# Nanobody edits at the interface with a DUF3718 domain-containing protein

The target was a bacterial DUF3718 domain-containing protein.

Target sequence: MKIQHAFAALTLGCLSLGATAAMSPDVENKLIAVCKTGLSDSQVQFLSTMKEHRINETRVFPRLVCNGETFYDFAVSNGSNRTAERIARYLPGKVTIKDLAMNHADEMLYVEFDK

Starting nanobody, numbered sequentially along the chain: QVQLVESGGGLVQAGGSLRLSCAVSGRGLRPLATGWFRQAPGKEREFVATISASGKIKLYADSVKGRFTISRDTAKNMVFLQMNSLKIEDTALYYCAVAVVPYGPYRTDPDDYDYWGQGTQVTVSS

Predicted complex (target, then binder):
Amino acid sequence: MKIQHAFAALTLGCLSLGATAAMSPDVENKLIAVCKTGLSDSQVQFLSTMKEHRINETRVFPRLVCNGETFYDFAVSNGSNRTAERIARYLPGKVTIKDLAMNHADEMLYVEFDK
Amino acid sequence: QVQLVESGGGLVQAGGSLRLSCAVSGRGLRPLATGWFRQAPGKEREFVATISASGKIKLYADSVKGRFTISRDTAKNMVFLQMNSLKIEDTALYYCAVAVVPYGPYRTDPDDYDYWGQGTQVTVSS
Repeated sequence: MKIQHAFAALTLGCLSLGATAAMSPDVENKLIAVCKTGLSDSQVQFLSTMKEHRINETRVFPRLVCNGETFYDFAVSNGSNRTAERIARYLPGKVTIKDLAMNHADEMLYVEFDK
Repeated sequence: QVQLVESGGGLVQAGGSLRLSCAVSGRGLRPLATGWFRQAPGKEREFVATISASGKIKLYADSVKGRFTISRDTAKNMVFLQMNSLKIEDTALYYCAVAVVPYGPYRTDPDDYDYWGQGTQVTVSS
């Protein structure tokens, strides 16, 4: 009998799973730290977090989902409007996105955490 | 398998009200936004309203502000469009759509939405 989905597999460097439960704890913790920059509207926290964890904003921000919201929406929902404006700078334009396969079948970066 | 089912359309007199519902289902589906669009005969599909996953961010087309209200019931995975003070020009086929790809804040464009329902007809008569 299989255990729940939370026991689907060891989190080996599964190359193909993308947005499934294959994320390493170290990557998950970095992404949670990124999400948390959406809570305070602190530009210092935002910039230092991206530098400390060596975040590729262009690759991460379009794919990051914080507690069920896009990173952008998460920042807006928490009143972090300056942070939301910074996030928006890294989001691709709507015209070119649908022509690229890189943003659909691949992976969204889902993290859940306590605020 | 993703399914979006709209309901609540029908015939209503001008000045009346109607409530549309959108039920969203599908294994592994995580809607990041749900929107309503409409298309009148001979016209392009136009944005009506959108709501974020949390329900905290809502946007409306200027033509419906103050008359329409979008809301969601997260427990039931449903989104609603309450339409008040309906006008003849609100006559259209109304579509529910969900976005599952978080490209930016641009949720007023049909191209930002990945899955679409079949639509429900709203007809406003004088």

All structures, and every judgment of whether an edit strengthened, weakened or preserved binding, came from computation rather than measurement.

## The CDR1 and CDR2 contacts

The first mutant, Arg30Thr, was predicted to be detrimental to binding relative to the starting design. In CDR1, the binder's Arg30 had rested against Tyr110 on a target strand, whereas the mutant could not be placed reliably on the target. Threonine may have been too short to reach the ring. The edit was discarded.

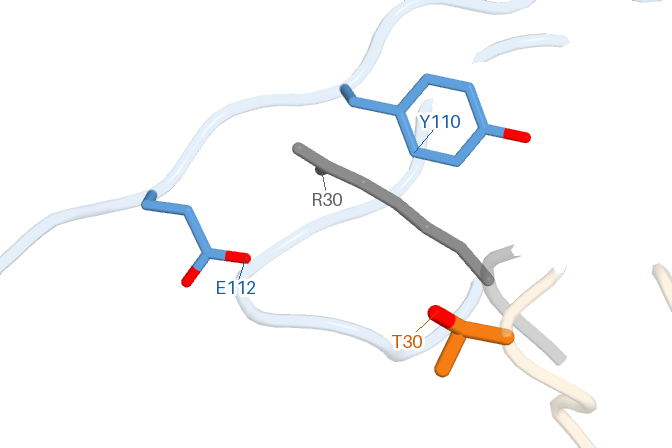
Arg30Thr near target Tyr110 and Glu112, with the old side chain in gray, the new one in orange and target residues in blue. The close-ups each come from a single predicted structure, whose polar contacts are dashed; some don't hold up in repeat predictions, and the text doesn't count them.

As for Ser54Asn, the binder ended up with weaker predicted binding. Its CDR2 residue Ser54 had lain against Glu69 in a target loop and formed a hydrogen bond with it. Asparagine can also donate hydrogen bonds, but its larger amide perhaps fitted this close contact poorly. The mutant's position on the target was uncertain, and serine was retained.

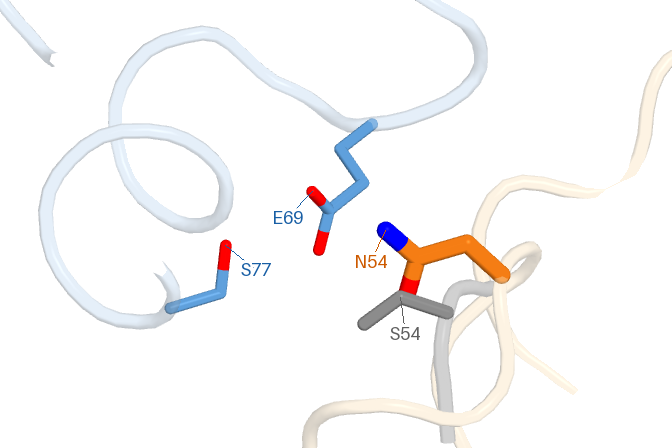
Ser54Asn near target Glu69 and Ser77.

According to the prediction, the mutant combining Ala53Thr, Lys56Arg and Tyr106Val bound worse than the best design so far. In the binder, Ala53 had only grazed target Gly68, and Tyr106 of CDR3 had grazed target Pro92. Binder Lys56 had contacted target Ser77 near the like-charged target Lys115, a possible repulsion that arginine would not relieve. With no dependable model of the complex, the loss could not be assigned to one edit, and none was kept.

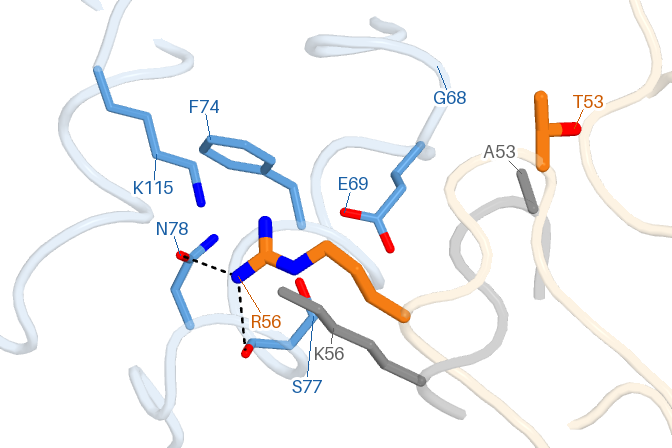
Lys56Arg and Ala53Thr near target Gly68, Glu69, Ser77 and Lys115.

When Leu32Thr was made, predicted binding went down. The binder's Leu32, in CDR1, had nestled against target Val65 and Thr70, and no clear binding arrangement emerged without it. A shorter, more polar side chain probably covered this largely nonpolar patch less well, so leucine stayed.

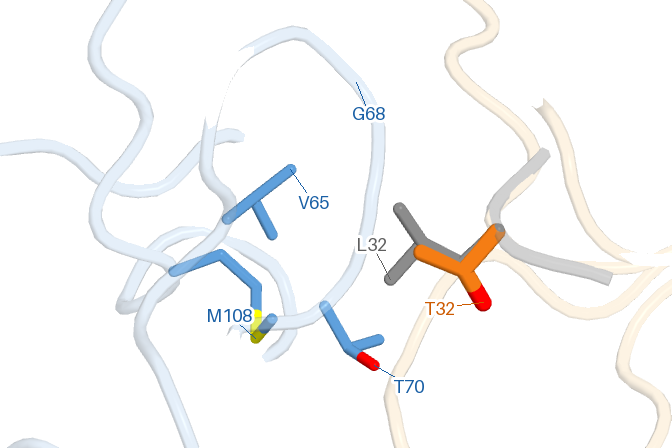
Leu32Thr near target Val65, Gly68, Thr70 and Met108.

## CDR3 and the helical face around target Tyr72 and Asp73

Incorporating Pro105Gly was expected to reduce affinity. The ring of Pro105, in the binder's CDR3, had lain against target Tyr72, but the mutant's placement was unresolved. Glycine removes both that nonpolar surface and proline's restraint on the backbone, and either loss could have mattered. The edit was rejected.

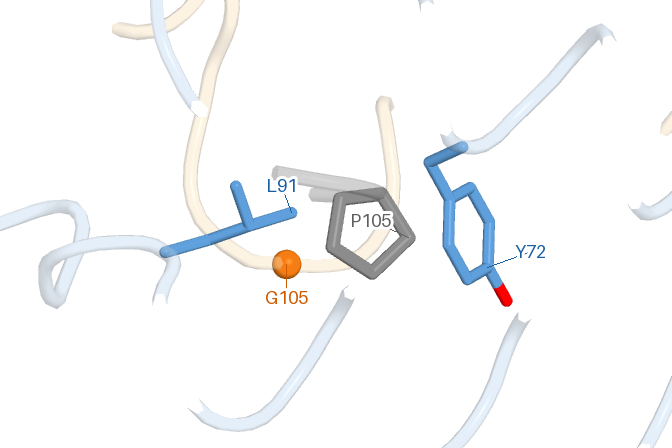
Pro105Gly near target Tyr72 and Leu91, with the mutant laid onto the earlier design's pose.

Arg107Ile was modelled as strongly detrimental relative to the best design so far and was also rejected. The binder's Arg107 had formed a salt bridge with target Asp73, which isoleucine cannot do. No trustworthy complex was obtained, however, and the result did not distinguish the loss of charge from a poor fit of the branched replacement.

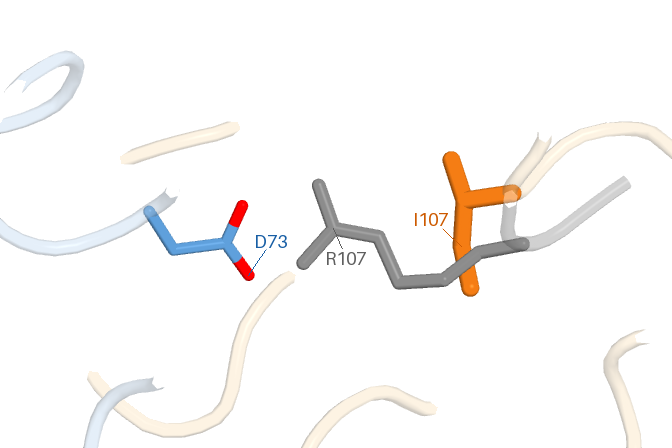
Arg107Ile beside target Asp73.

With Ile57Thr, Tyr103Val and Arg107Glu together, the binder ended up with far weaker predicted binding. Its Ile57, in CDR2, had covered target Asp73 and Val76, while its Tyr103, in CDR3, had only brushed target Ile97. Glutamate at binder position 107 would bring a negative charge toward the former salt-bridge partner, Asp73. Repulsion was plausible, but the edits were not separated and the mutant had no well-defined placement. All were dropped.

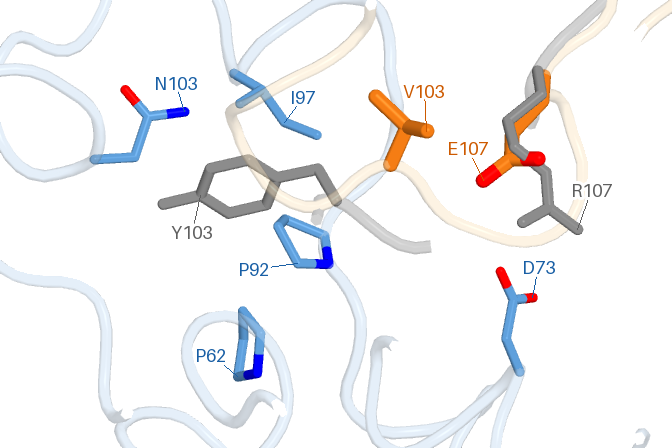
Tyr103Val and Arg107Glu near target Asp73, Pro92 and Ile97, with the mutant laid onto the earlier design's pose.

The prediction had the mutant carrying Arg30Tyr, Tyr103Phe and Pro105Ser binding worse than the best design so far. These edits altered the binder's contacts with target Tyr110, Ile97 and Tyr72, respectively, and left the complex uncertain. Replacing Arg30 or Pro105 alone had already been unfavorable, so either site could have contributed, while the effect of phenylalanine remained unknown. The combination was set aside.

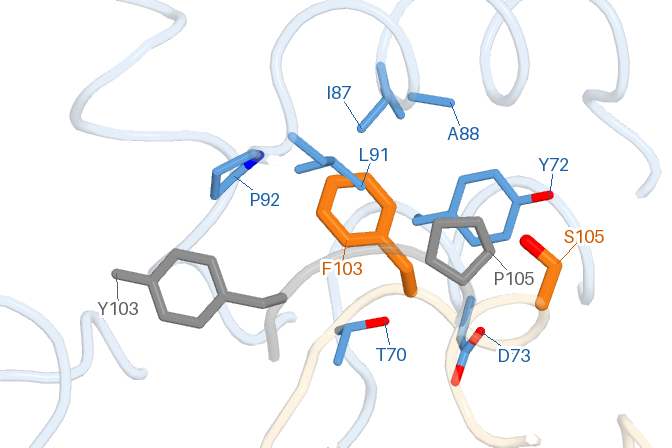
Tyr103Phe and Pro105Ser near target Tyr72, Ala88, Leu91 and Pro92, with the mutant laid onto the earlier design's pose.

On making Ile57His, computed binding fell. The binder's isoleucine had offered an aliphatic surface to Asp73 and Val76 on the target helix, whereas the histidine mutant could not be positioned with confidence. A flat, polar ring was probably a poorer neighbor for Val76, and the edit was not kept.

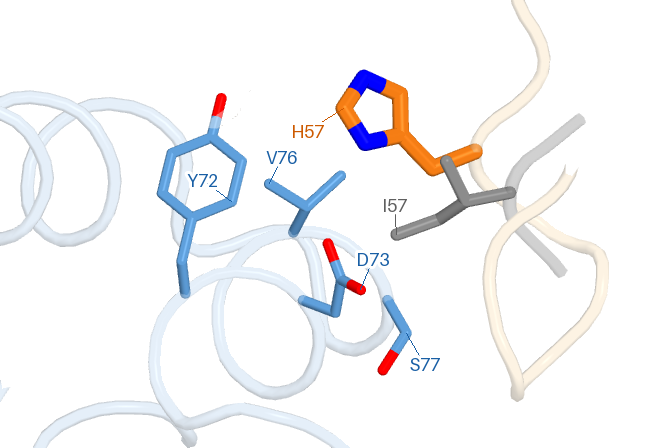
Ile57His near target Tyr72, Asp73, Val76 and Ser77.

## Contacts spread across the binding loops

Incorporating Ala53Asn, Tyr106Trp and Asp111Val was predicted to leave affinity about the same. Binder Asn53 formed a hydrogen bond to the backbone of target Gly68, which alanine had merely skimmed. In CDR3, Trp106 and Val111 made no consistent contact, giving up a slight touch on target Pro92 and a backbone hydrogen bond to target Lys98. Binder Pro102 also lost contact with target Arg63. Gains and losses may have cancelled, or each may have mattered little. The starting design remained the best so far.

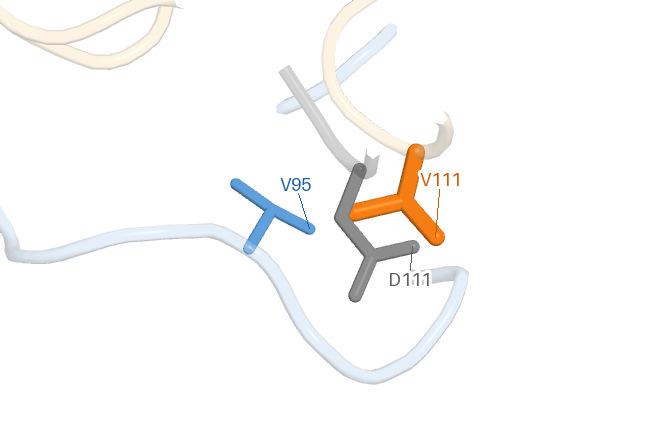
Asp111Val near target Val95.

Arg107Asn was likely, by the prediction, to be detrimental to binding and was discarded. The binder again lost its salt bridge to target Asp73, and its placement became uncertain. The predicted penalty was smaller than with isoleucine, perhaps because an amide is better tolerated beside a carboxylate, although asparagine may have been too short to supply a useful contact.

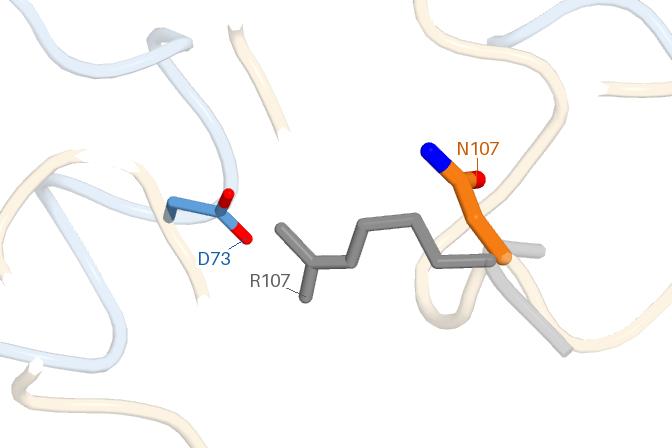
Arg107Asn beside target Asp73.

As for Arg30Met, the binder was computed to bind worse. Methionine preserves much of arginine's length and flexibility, yet a convincing complex did not emerge. This suggested that the contact with target Tyr110 benefited from the guanidinium group itself, which can interact favorably with an aromatic ring. Arginine was retained.

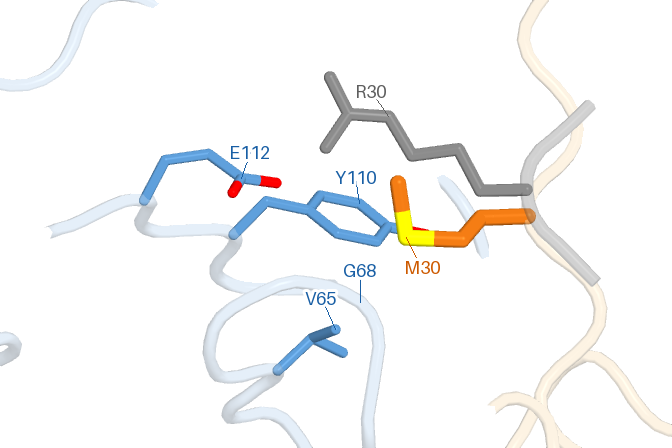
Arg30Met near target Val65, Gly68, Tyr110 and Glu112.

## CDR3 and the target loops

According to the prediction, the Tyr103Arg mutant bound better than the best design so far. Where the binder's tyrosine had brushed target Ile97, arginine lay against Val95 in a target loop, and the binder shifted on the target. Binder Val101 gained contact with target His104, while binder Pro102 and Asp109 lost target Arg63 and Lys94, respectively. Since no salt bridge appeared, the benefit may have come from a flexible side chain letting CDR3 settle differently. This mutant became the best design so far.

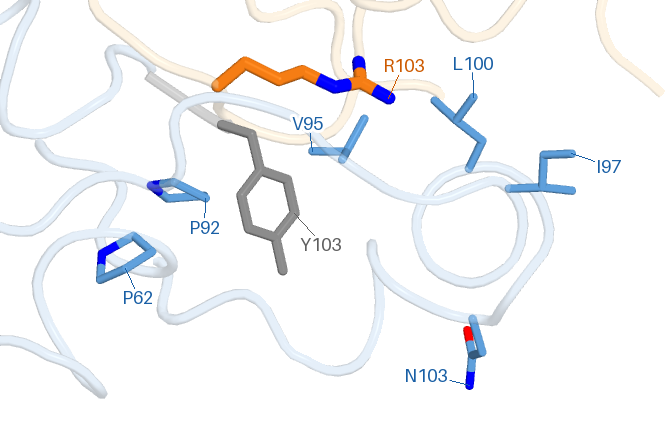
Tyr103Arg near target Pro92, Val95, Ile97 and Asn103.

When Ile57Val, Pro102Ile and Tyr106His were added, predicted binding rose sharply. Binder Pro102 had by then contacted target Thr70 and Met108. Isoleucine kept these, extended to target Pro62, Arg63 and Leu91, and made a backbone hydrogen bond to target Asn103. Binder Val57 retained target Asp73 and Val76 and added Ser77, while binder His106 lightly touched target Tyr72, where tyrosine had lacked a stable partner. Elsewhere, binder Ser52 met target Asp73 and binder Val101 met target Met108.

Fuller occupation of the largely nonpolar site around binder position 102 was an attractive explanation, but no mutant isolated any of these edits. All three were carried forward in the new best design so far.

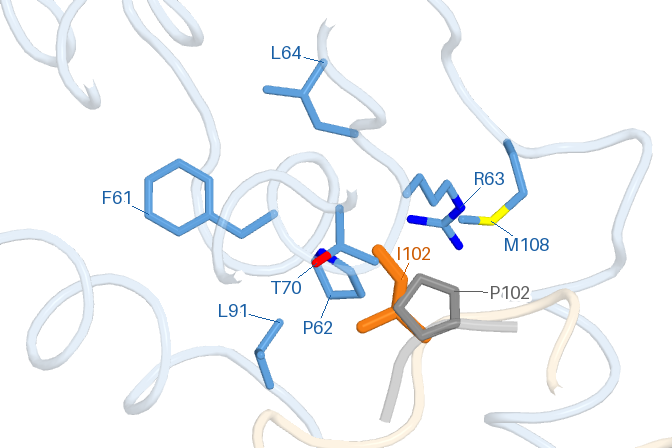
Pro102Ile among target Pro62, Arg63, Thr70, Leu91 and Met108.

Incorporating Ile102Trp was expected to reduce affinity greatly. The binder's tryptophan kept target Pro62, Thr70 and Leu91 and reached Tyr72, but lost Arg63, Met108 and the backbone hydrogen bond to Asn103. The broad, rigid indole apparently could not sit as isoleucine had, suggesting that shape mattered here as well as hydrophobicity. Isoleucine stayed.

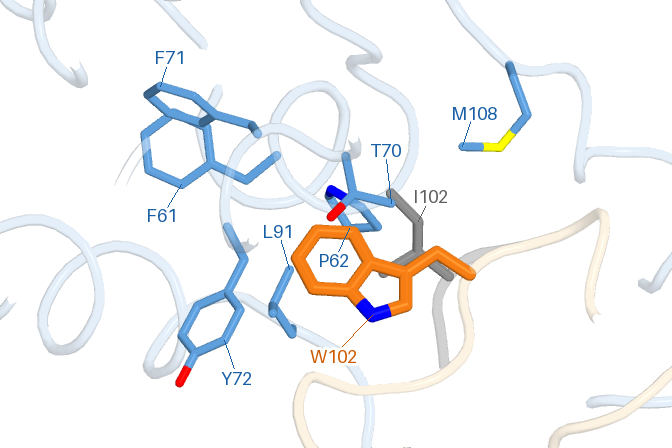
Ile102Trp among target Pro62, Thr70, Tyr72, Leu91 and Met108.

## Contacts around binder position 102

Arg107Tyr was predicted to be beneficial relative to the best design so far and was carried forward. The binder exchanged its salt bridge with target Asp73 for a glancing contact with target Thr70. Its Val101 also lost target Met108, and its Ile102 lost target Leu91. These contacts did not explain the gain. The salt bridge was evidently dispensable in this design, although the earlier replacements had been made before CDR3 was remodelled, so the difference could reflect either tyrosine or its new surroundings.

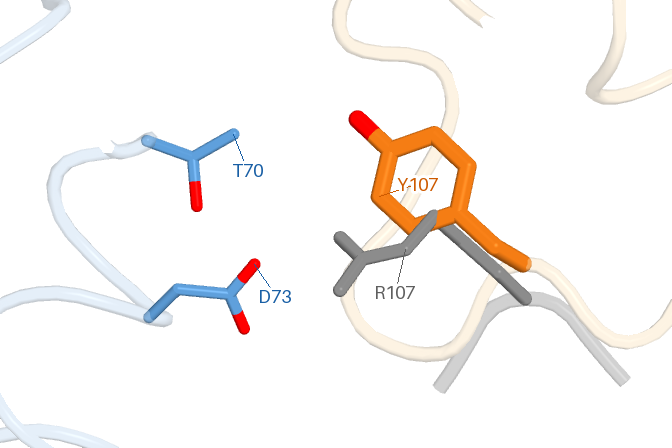
Arg107Tyr near target Thr70 and Asp73.

With Arg30Phe, the binder ended up with poorer predicted binding, and the edit was rejected. Phenylalanine only skimmed target Tyr110, against which arginine had rested, and binder Ile102 lost its backbone hydrogen bond to target Asn103. Together with the other replacements at this CDR1 position, the result suggested a preference for arginine's combination of reach and charge.

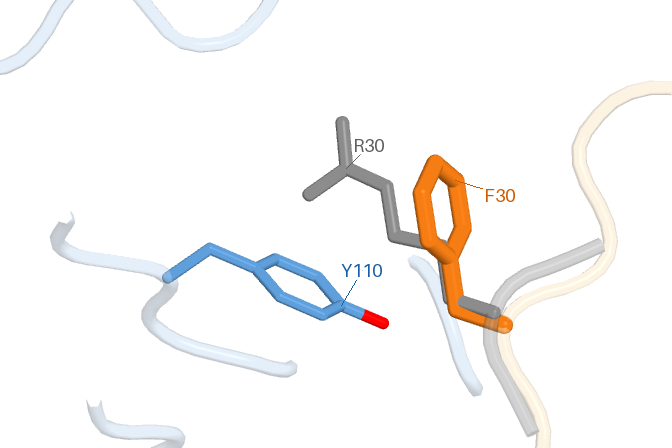
Arg30Phe beside target Tyr110.

According to the prediction, the Val101Glu mutant bound about as well as the best design so far. Binder Val101 had contacted target Asn103, His104 and Ala105, whereas glutamate found no lasting partner, and the backbone hydrogen bond from binder Ile102 to target Asn103 disappeared. These interactions therefore seemed to contribute little, which also made that bond an unlikely sole cause of the Arg30Phe result. The edit was not adopted.

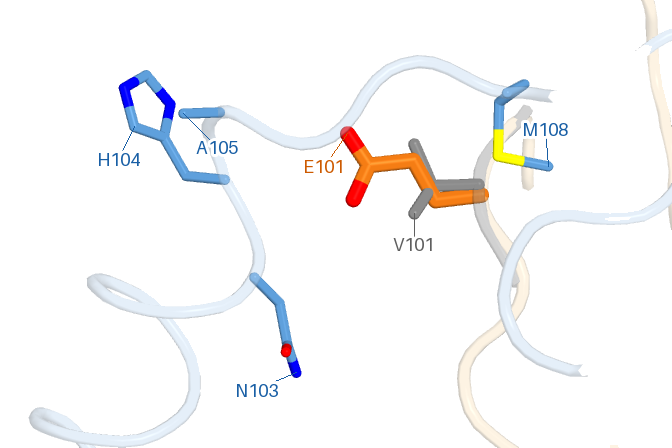
Val101Glu near target Asn103, His104, Ala105 and Met108.

## The interface as a whole

The best design overall carried Ile57Val, Pro102Ile, Tyr103Arg, Tyr106His and Arg107Tyr. It was predicted to bind far better than the starting nanobody, and its interface was modelled with confidence.

Final sequence: QVQLVESGGGLVQAGGSLRLSCAVSGRGLRPLATGWFRQAPGKEREFVATISASGKVKLYADSVKGRFTISRDTAKNMVFLQMNSLKIEDTALYYCAVAVVIRGPHYTDPDDYDYWGQGTQVTVSS

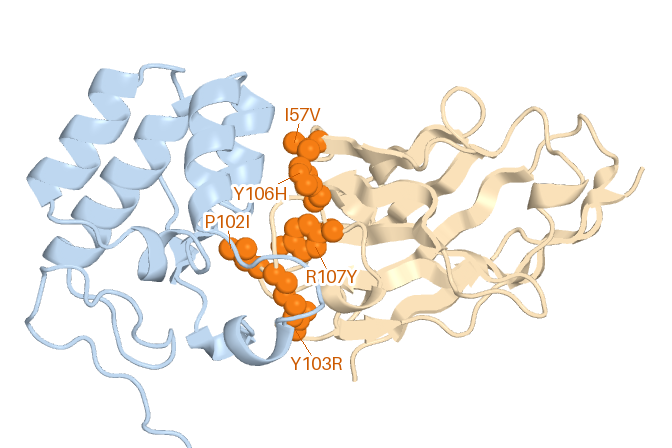
The whole final complex, with the target in pale blue, the binder in pale orange and side chains that differ from the start as orange spheres.

The predictions favored a binder centered on closely fitting nonpolar contacts in CDR3. At binder position 102, isoleucine suited the site formed by target Pro62, Arg63, Thr70 and Met108 far better than tryptophan did. Proline was preferred at binder position 105, where it finally lay against target Tyr72, Ala88 and Leu91, with binder His106 also meeting Tyr72. Arginine at binder position 103 and tyrosine at 107 each improved predicted binding, although neither was a prominent contact in the final model.

In CDR1, the predictions favored Arg30 against target Tyr110 and the aliphatic Leu32 against target Val65 and Thr70. In CDR2, they favored the small hydroxyl of Ser54 at target Glu69 and a branched aliphatic residue at position 57 against the helix bearing Asp73, Val76 and Ser77.

On the binder side, they argued against threonine, methionine or phenylalanine at position 30, threonine at 32, asparagine at 54, histidine at 57, tryptophan at 102 and glycine at 105. Isoleucine and asparagine at 107 were also disfavored, at least in the starting design. Binder position 101 tolerated a charged replacement, and neither the salt bridge to target Asp73 nor the hydrogen bond to target Asn103 was required for favorable predicted binding.